Nanobody edits against a Nocardioides N-acetyltransferase

A tyrosine on a beta strand marked this site on the target, an N-acetyltransferase from Nocardioides, with arginines and valines around it. Structures and changes in binding were all computed, and none was measured experimentally.

Target sequence: MSEQVDVELDEARQRFVVTVDGVRAGYAGYELDGAVATLAVTVVDPAFGGRGLATRLADAAFEHARTSGWSVVPACSFMAAHVDKHPELADLVAR

Starting nanobody: QVQLQESGGGLVQAGGSLRLSCAASGGASLYAVMGWFRQAPGKEREFVAASDDFVDRTYYADSVRGRFTISRDNAKNTVYLEMNSLKPEDTAVYYCAAGPLVSGGRLAPSEVFFWGQGTQVTVSS

Co-folded model of the target and the binder:
């Protein structure tokens, strides 16, 4: 079995957390104003770099936005680039 | 815009205590690592302490270990530095800092994304 990558939401700290085999490897932080989530911070520990973990964080954040009725402001450079590459996410982006 | 706001500096006699506070707002409040640096006249800015709430650890420079305690109130996005047994050598401007991760047991100055404006601590002999 390949390494297990999980993303969980830590609502108390307003961050999505990615783990690799249970080890915390990165996070995506957001500010929530009503139903508008500003994704302003994406951090991946360099020791876990090059594994697509920032993309896993983005996927989880946008999936959560879809199921929770959020609109998203992709305020950090990674998230902005992610939305640019994935036109299917455009209907989740806040104006 | 000020995203890290320090308070609590002042003048104190050697052996005394002070408590510094730093409130984070906006993008600065989203980073896991908050901490303190200090800069004495004629010296380089040096690491003092950090709180990393991603892995729930605290870190201290050797010169302050056992005398200073860093703590954090995540509900208020505020980090505190309780400074006890102060020495004249602790006299400096203390800067709040925020960044993504701790490396090598400290937050490196090159990894700091947000700096506060600084608060003066003066310890008289």
């Amino acid at each position: 079995m390949s390494e297990q990558v999980d993303v969980e939401l830590d609502e108390a700290r307003q961050r999505f957390v990615v783990t690799v085999d249970g080890v915390r490897a990165g996070y995506a932080g957001y500010e929530l104003d009503g139903a508008v989530a500003t994704l302003a911070v994406t951090v991946v520990d360099p020791a876990f770099g090059g594994r697509g973990l920032a993309t896993r964080l983005a996927d989880a954040a946008f999936e959560h936005a879809r199921t929770s009725g959020w609109s998203v402001v992709p305020a950090c450079s990674f998230m902005a680039a992610h939305v640019d590459k994935h036109p299917e996410l455009a209907d989740l982006v806040a104006r | 815009q000020v995203q890290l706001q320090e308070s609590g500096g002042g003048l104190v006699q050697a052996g005394g205590s002070l408590r510094l506070s730093c409130a984070a707002s906006g993008g600065a409040s989203l980073y896991a690592v908050m901490g303190w640096f200090r800069q004495a006249p004629g010296k380089e800015r040096e690491f003092v302490a950090a709180s990393d709430d991603f892995v729930d650890r605290t870190y201290y420079a050797d010169s302050v270990r056992g005398r200073f305690t860093i703590s954090r109130d995540n509900a208020k996005n505020t980090v505190y530095l309780e400074m006890n047994s102060l020495k004249p050598e602790d006299t400096a401007v203390y800067y709040c800092a925020a960044g993504p991760l701790v490396s090598g047991g400290r937050l490196a100055p090159s990894e700091v994304f947000f700096w506060g404006q600084g608060t003066q601590v003066t310890v008289s002999s």

Residues are numbered sequentially, not by an antibody scheme. Initially, binder Ala32 (CDR1), Phe54 (CDR2) and Pro100 (CDR3) converged on that tyrosine, target Tyr27. Each candidate was made from and compared with the template, the best design so far. All edits were in the binder.

The first candidate combined p.Asp53Glu in CDR2 with p.Phe113Ser in CDR3. Asp53 had formed salt bridges with target Arg13 and Arg15, while Phe113 had no persistent contact. The modelled interface improved, and both edits were kept. Glu53 preserved both bridges, and binder Asn74 now touched target Arg13. The longer acid may have reached the arginines more comfortably, though neither edit was tested alone.

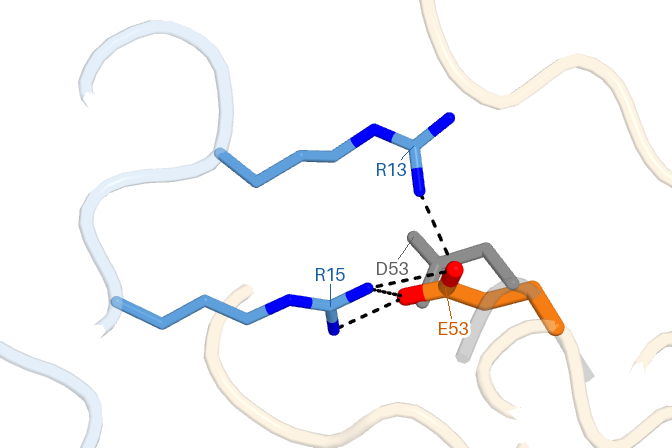
The p.Asp53Glu edit beside target Arg13 and Arg15, with the old side chain gray, the new one orange and target residues blue. Only one of the repeated predictions is pictured each time, with dashes for its possible hydrogen bonds; only those that persist from model to model count as bonds in the text.

Next came p.Ala28Ser in CDR1 with p.Val102Ile and p.Ser103Ala in CDR3, all at positions lacking stable contacts. The set was predicted to be beneficial and joined the template. Binder Ser28 and Ser29 gained backbone hydrogen bonds to target Arg15, and binder Ala103 met target Pro46. Ser29 also engaged target Gln14 and Tyr30, suggesting a better-seated CDR1.

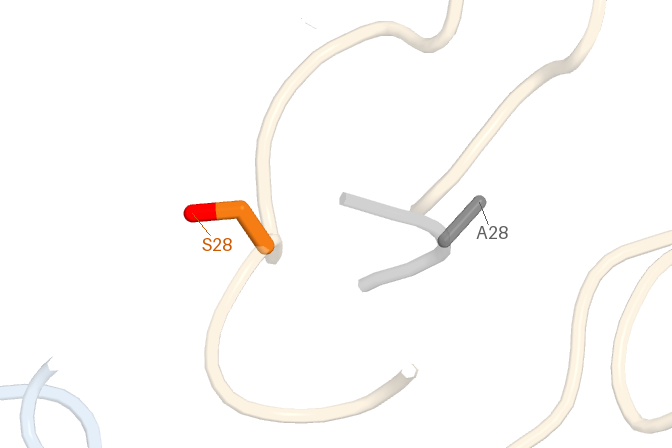
The p.Ala28Ser edit, with the old binder laid onto the new pose.

Another candidate carried p.Phe54Leu, p.Pro100Ala and p.Leu101Gly. Phe54 had lain against target Val17, Arg24, Gly26 and Tyr27, while Pro100 and Leu101 shared target Val43. The modelled interface deteriorated sharply, leaving no reliable placement. All three side chains shrank, probably sacrificing hydrophobic packing.

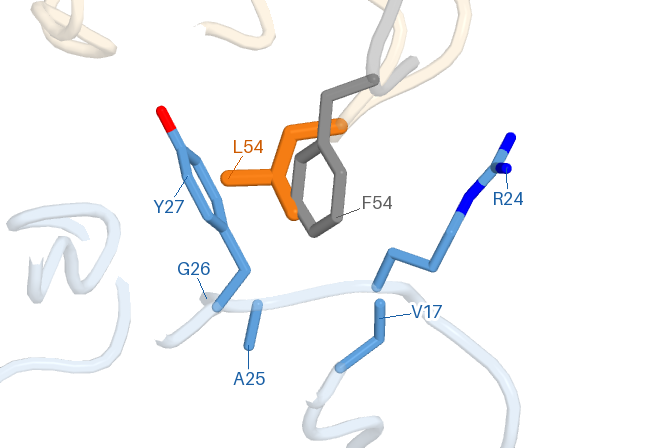
The p.Phe54Leu edit among target Val17, Arg24 and Tyr27.

The p.Phe54Leu edit was also tried with p.Glu53Asp, at the salt bridges, and p.Pro100Leu, where the backbone had hydrogen-bonded to target Tyr27. This was expected to be a much weaker binder. Its pose was uncertain, but aspartate had already supported the bridges, making the leucines likelier causes.

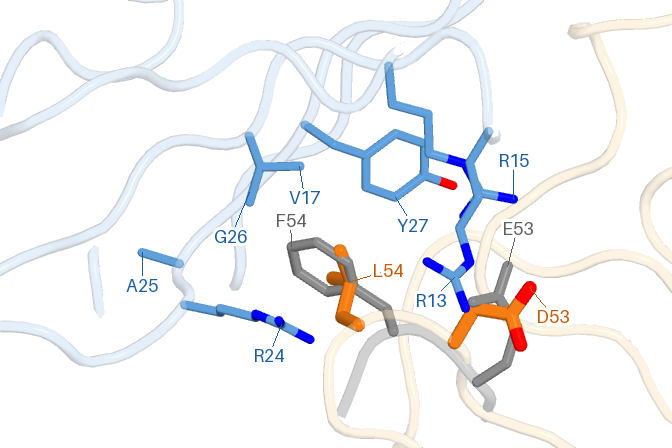
The p.Phe54Leu and p.Glu53Asp edits near target Arg13, Arg15 and Tyr27.

The pair p.Leu30Gly and p.Glu53Trp replaced a CDR1 leucine resting on target Glu31, Ala40 and Val41, and the acid facing the arginines. It was predicted to weaken binding greatly. No dependable pose emerged, plausibly because a nonpolar contact and charge pairing vanished together.

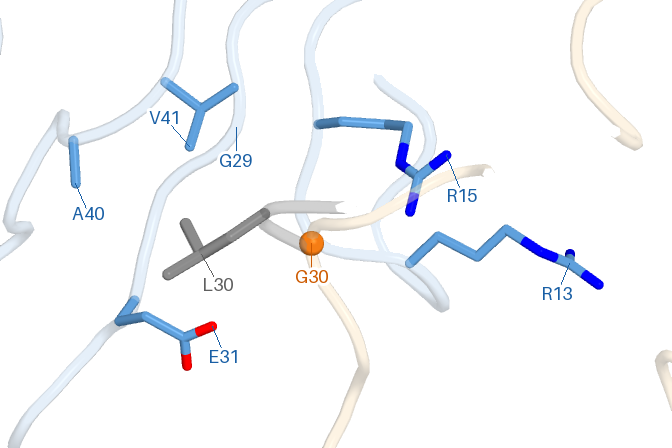
The p.Leu30Gly edit near target Glu31, Ala40 and Val41.

With p.Leu30Tyr, p.Ala32Glu and p.Pro100Trp, the same leucine changed alongside two residues whose backbones had bonded to target Tyr27. The combination was predicted to be strongly deleterious. Its contacts could not be assigned, but the added bulk may have prevented close backbone approach.

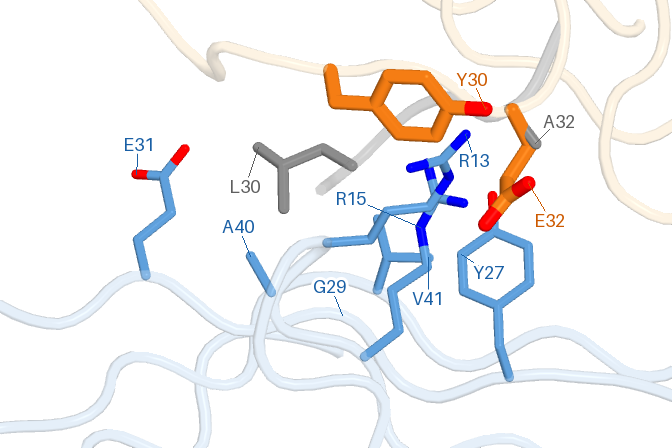
The p.Leu30Tyr and p.Ala32Glu edits laid onto the earlier pose, near target Tyr27, Glu31 and Val41.

The following candidate bore p.Ser29Trp, p.Glu53Trp and p.Phe54Arg. Ser29 had contacted target Gln14, Arg15 and Tyr30, while the others held the salt bridges and the patch around target Val17. The modelled interface deteriorated severely, with no clear pose. Removing an acid and adding arginine probably suited this arginine-rich surface poorly.

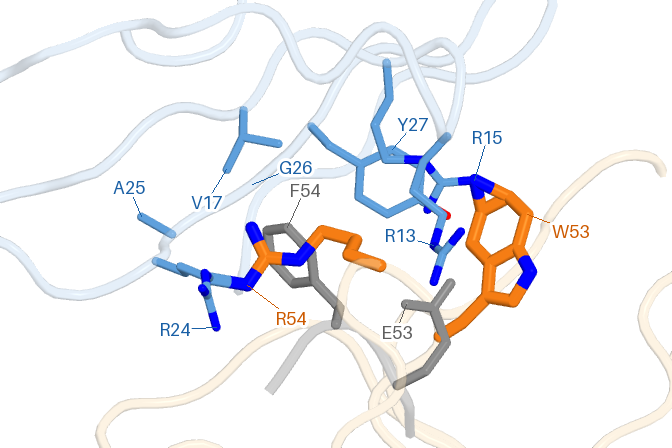
The p.Phe54Arg and p.Glu53Trp edits near target Arg13, Arg15 and Arg24.

The edits p.Ser28Thr, p.Ala32Gly and p.Phe54Tyr altered residues with backbone bonds to target Arg15, Tyr27 and Arg24, respectively. A much weaker binder was expected, and its placement was unresolved. Glycine may have loosened CDR1, and tyrosine's hydroxyl may have fitted poorly.

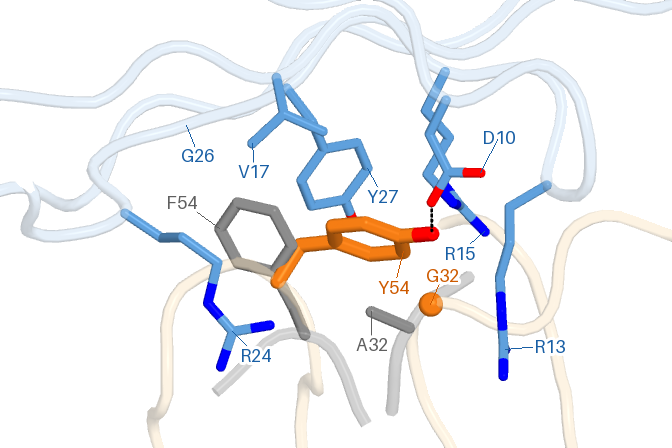
The p.Phe54Tyr and p.Ala32Gly edits near target Val17, Arg24 and Tyr27.

Those same backbone-bonded positions then received p.Ser28Ala, p.Ala32Thr and p.Phe54Tyr. These were predicted to weaken binding greatly. In a shifted pose, binder Tyr54 hydrogen-bonded to the backbone of target Ala25 and Gly26 but left Val17, and binder residues 28 and 29 lost their contacts. The new polar bonds apparently did not compensate.

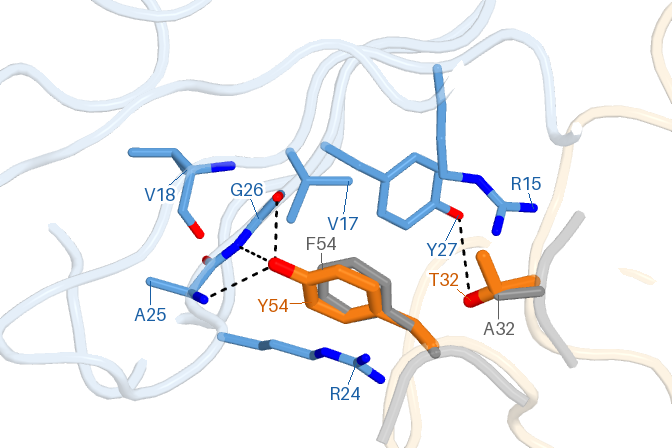
The p.Phe54Tyr and p.Ala32Thr edits near target Ala25, Gly26 and Tyr27.

In another candidate, p.Phe54Tyr accompanied p.Leu30Tyr and p.Ala32Val, replacing side chains that had touched target Val17, Val41 and Tyr27, respectively. The modelled interface deteriorated heavily, and no trustworthy pose remained. Each residue grew, so crowding was a possible cause.

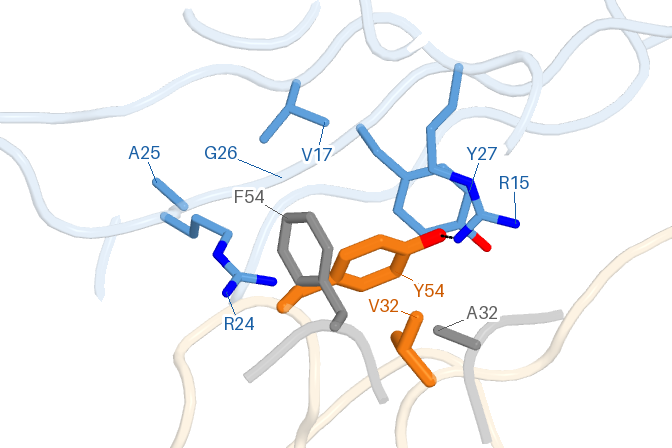
The p.Phe54Tyr and p.Ala32Val edits near target Val17, Arg24 and Tyr27.

The set p.Ser29Asn, p.Pro100Tyr and p.Leu101Phe changed the serine beside target Gln14 and the CDR3 pair on target Val43. It was predicted to be highly deleterious. Both rings found packing, but binder Ser28 and Tyr31 lost backbone bonds to target Arg15, as did binder Ala32 to target Tyr27. Extra bulk may have come at the expense of CDR1's alignment.

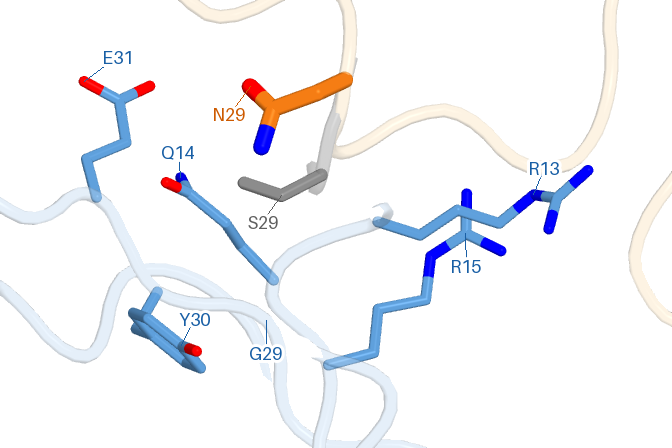
The p.Ser29Asn edit near target Gln14, Arg15 and Tyr30.

Within CDR3, p.Gly99Ala, p.Leu101Thr and p.Glu111Asp came together. Only Leu101 had made persistent contacts, with target Val43 and Asp45. The edits were predicted to strengthen binding and entered the template. Thr101 still touched target Val43, while binder Pro100 moved from there to target Val41. Alanine may have stiffened the loop, but the contacts did not explain the gain.

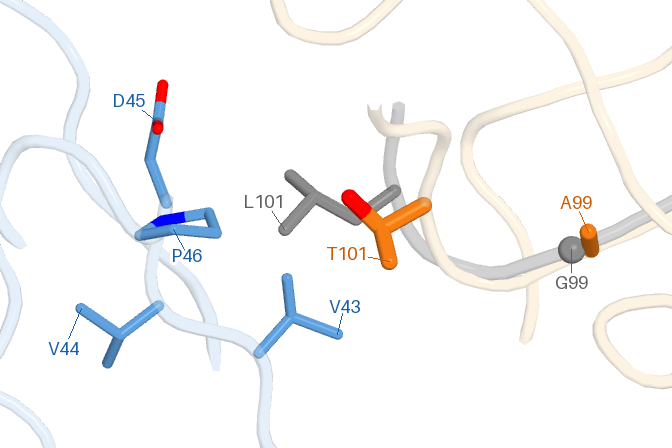
The p.Leu101Thr and p.Gly99Ala edits near target Val43, Asp45 and Pro46.

On this template, p.Ser28Arg, p.Leu30Pro and p.Phe54Val replaced residues contacting target Arg15, Val41 and Val17, respectively. The result was expected to be a far weaker binder. Arg28 hydrogen-bonded to target Gln14, but Pro30 left target Val41, and Val54 missed target Val17 and Gly26, probably being too short. Binder Arg72 also approached target Arg15, a possible repulsion.

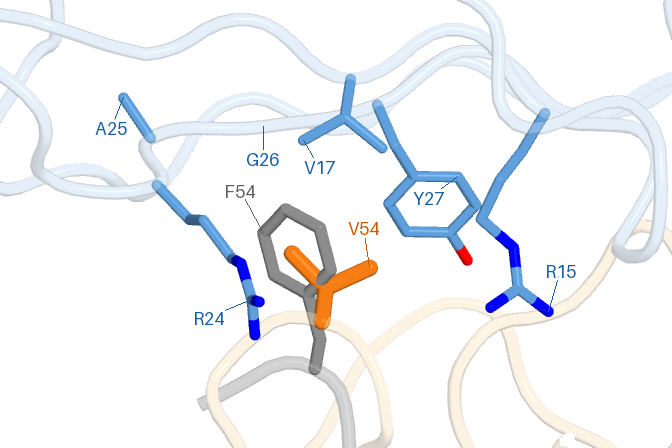
The p.Phe54Val edit among target Val17, Gly26 and Tyr27.

The trio p.Ser28Asp, p.Ala32Gln and p.Phe54Trp revisited the positions bonded to target Arg15, Tyr27 and Arg24. The modelled interface deteriorated drastically, leaving the pose undefined. Glutamine and tryptophan may have been too large to share the space around target Tyr27.

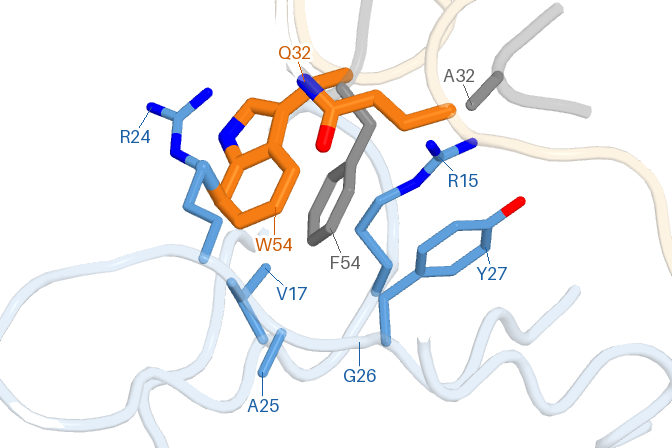
The p.Phe54Trp and p.Ala32Gln edits near target Val17, Arg24 and Tyr27.

The pair p.Phe54Leu and p.Pro100Leu replaced the ring on target Val17 and the proline on target Val41. It was predicted to be strongly deleterious, with no credible placement. Binder Glu53 was intact this time, so the leucines sufficed for the loss, perhaps by removing a flat packing face and a loop constraint.

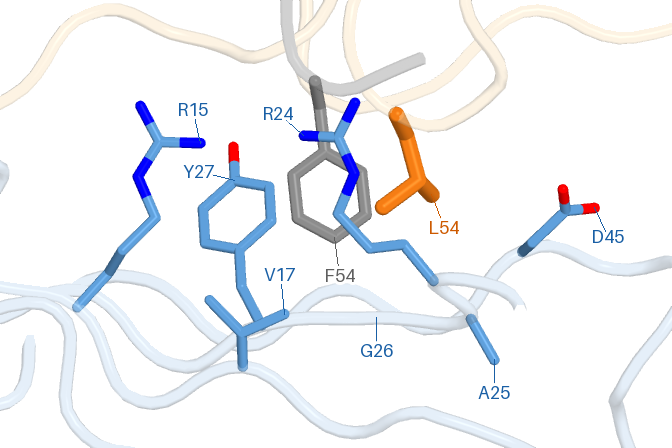
The p.Phe54Leu edit near target Val17, Gly26 and Tyr27.

A further candidate joined p.Ser29Trp, p.Leu30Tyr and p.Val55Phe. Ser29 had contacted target Gln14 and Tyr30, Leu30 had rested on target Glu31 and Val41, and Val55 in CDR2 had grazed target Arg24. The edits were predicted to weaken binding. The new tyrosine hydrogen-bonded to target Glu31, and Phe55 reached target Ala25 and Asp45. However, Trp29 made only glancing contact, and binder Ser28 and Tyr31 lost their backbone bonds to target Arg15, which may have outweighed the gains.

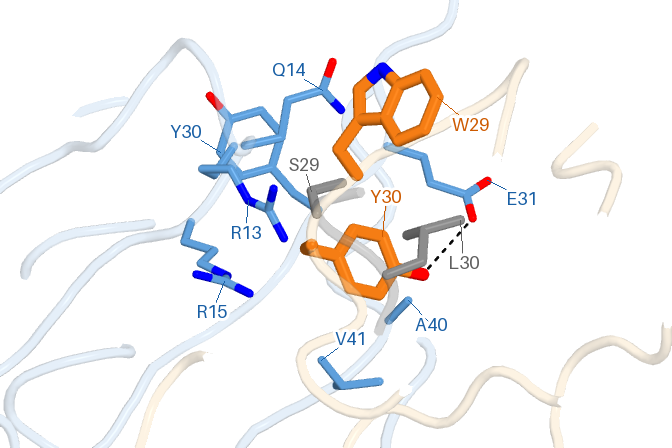
The p.Leu30Tyr and p.Ser29Trp edits near target Gln14, Arg15 and Glu31, with the old binder laid onto the new pose.

The best design therefore carried p.Ala28Ser, p.Asp53Glu, p.Gly99Ala, p.Leu101Thr, p.Val102Ile, p.Ser103Ala, p.Glu111Asp and p.Phe113Ser. Its interface was confidently modelled, and it was expected to be a much stronger binder than the start.

Final nanobody: QVQLQESGGGLVQAGGSLRLSCAASGGSSLYAVMGWFRQAPGKEREFVAASDEFVDRTYYADSVRGRFTISRDNAKNTVYLEMNSLKPEDTAVYYCAAAPTIAGGRLAPSDVSFWGQGTQVTVSS

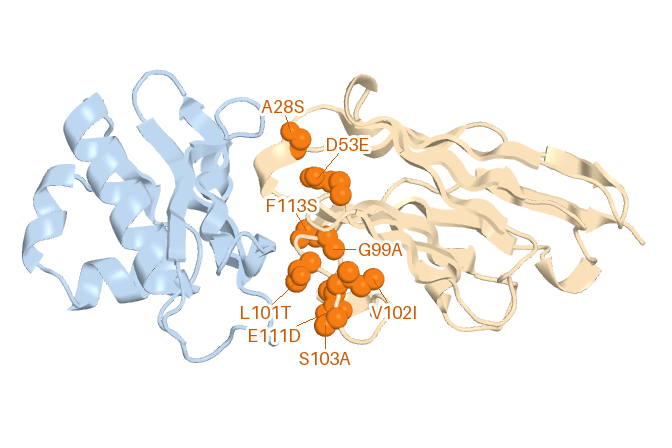
The final complex, with the target pale blue, the binder pale orange and side chains differing from the start as orange spheres.

The predictions favored a binder whose backbone could hydrogen-bond to target Arg15, Arg24 and Tyr27. In the binder, that went with small residues at 28, 29 and 32, leucine at 30 and proline at 100 against target Val41, and phenylalanine at 54 spanning target Val17 and Tyr27. An acid at binder position 53 complemented target Arg13 and Arg15, and threonine sufficed at 101 beside target Val43.

Every candidate that replaced binder Ser29, Leu30, Ala32, Phe54 or Pro100, or removed the acid at 53, was predicted to bind less well, although grouped edits left individual blame uncertain. The predictions argued against resizing these residues, even by seemingly conservative swaps, and against gaining aromatic contacts at the cost of CDR1's backbone hydrogen bonds.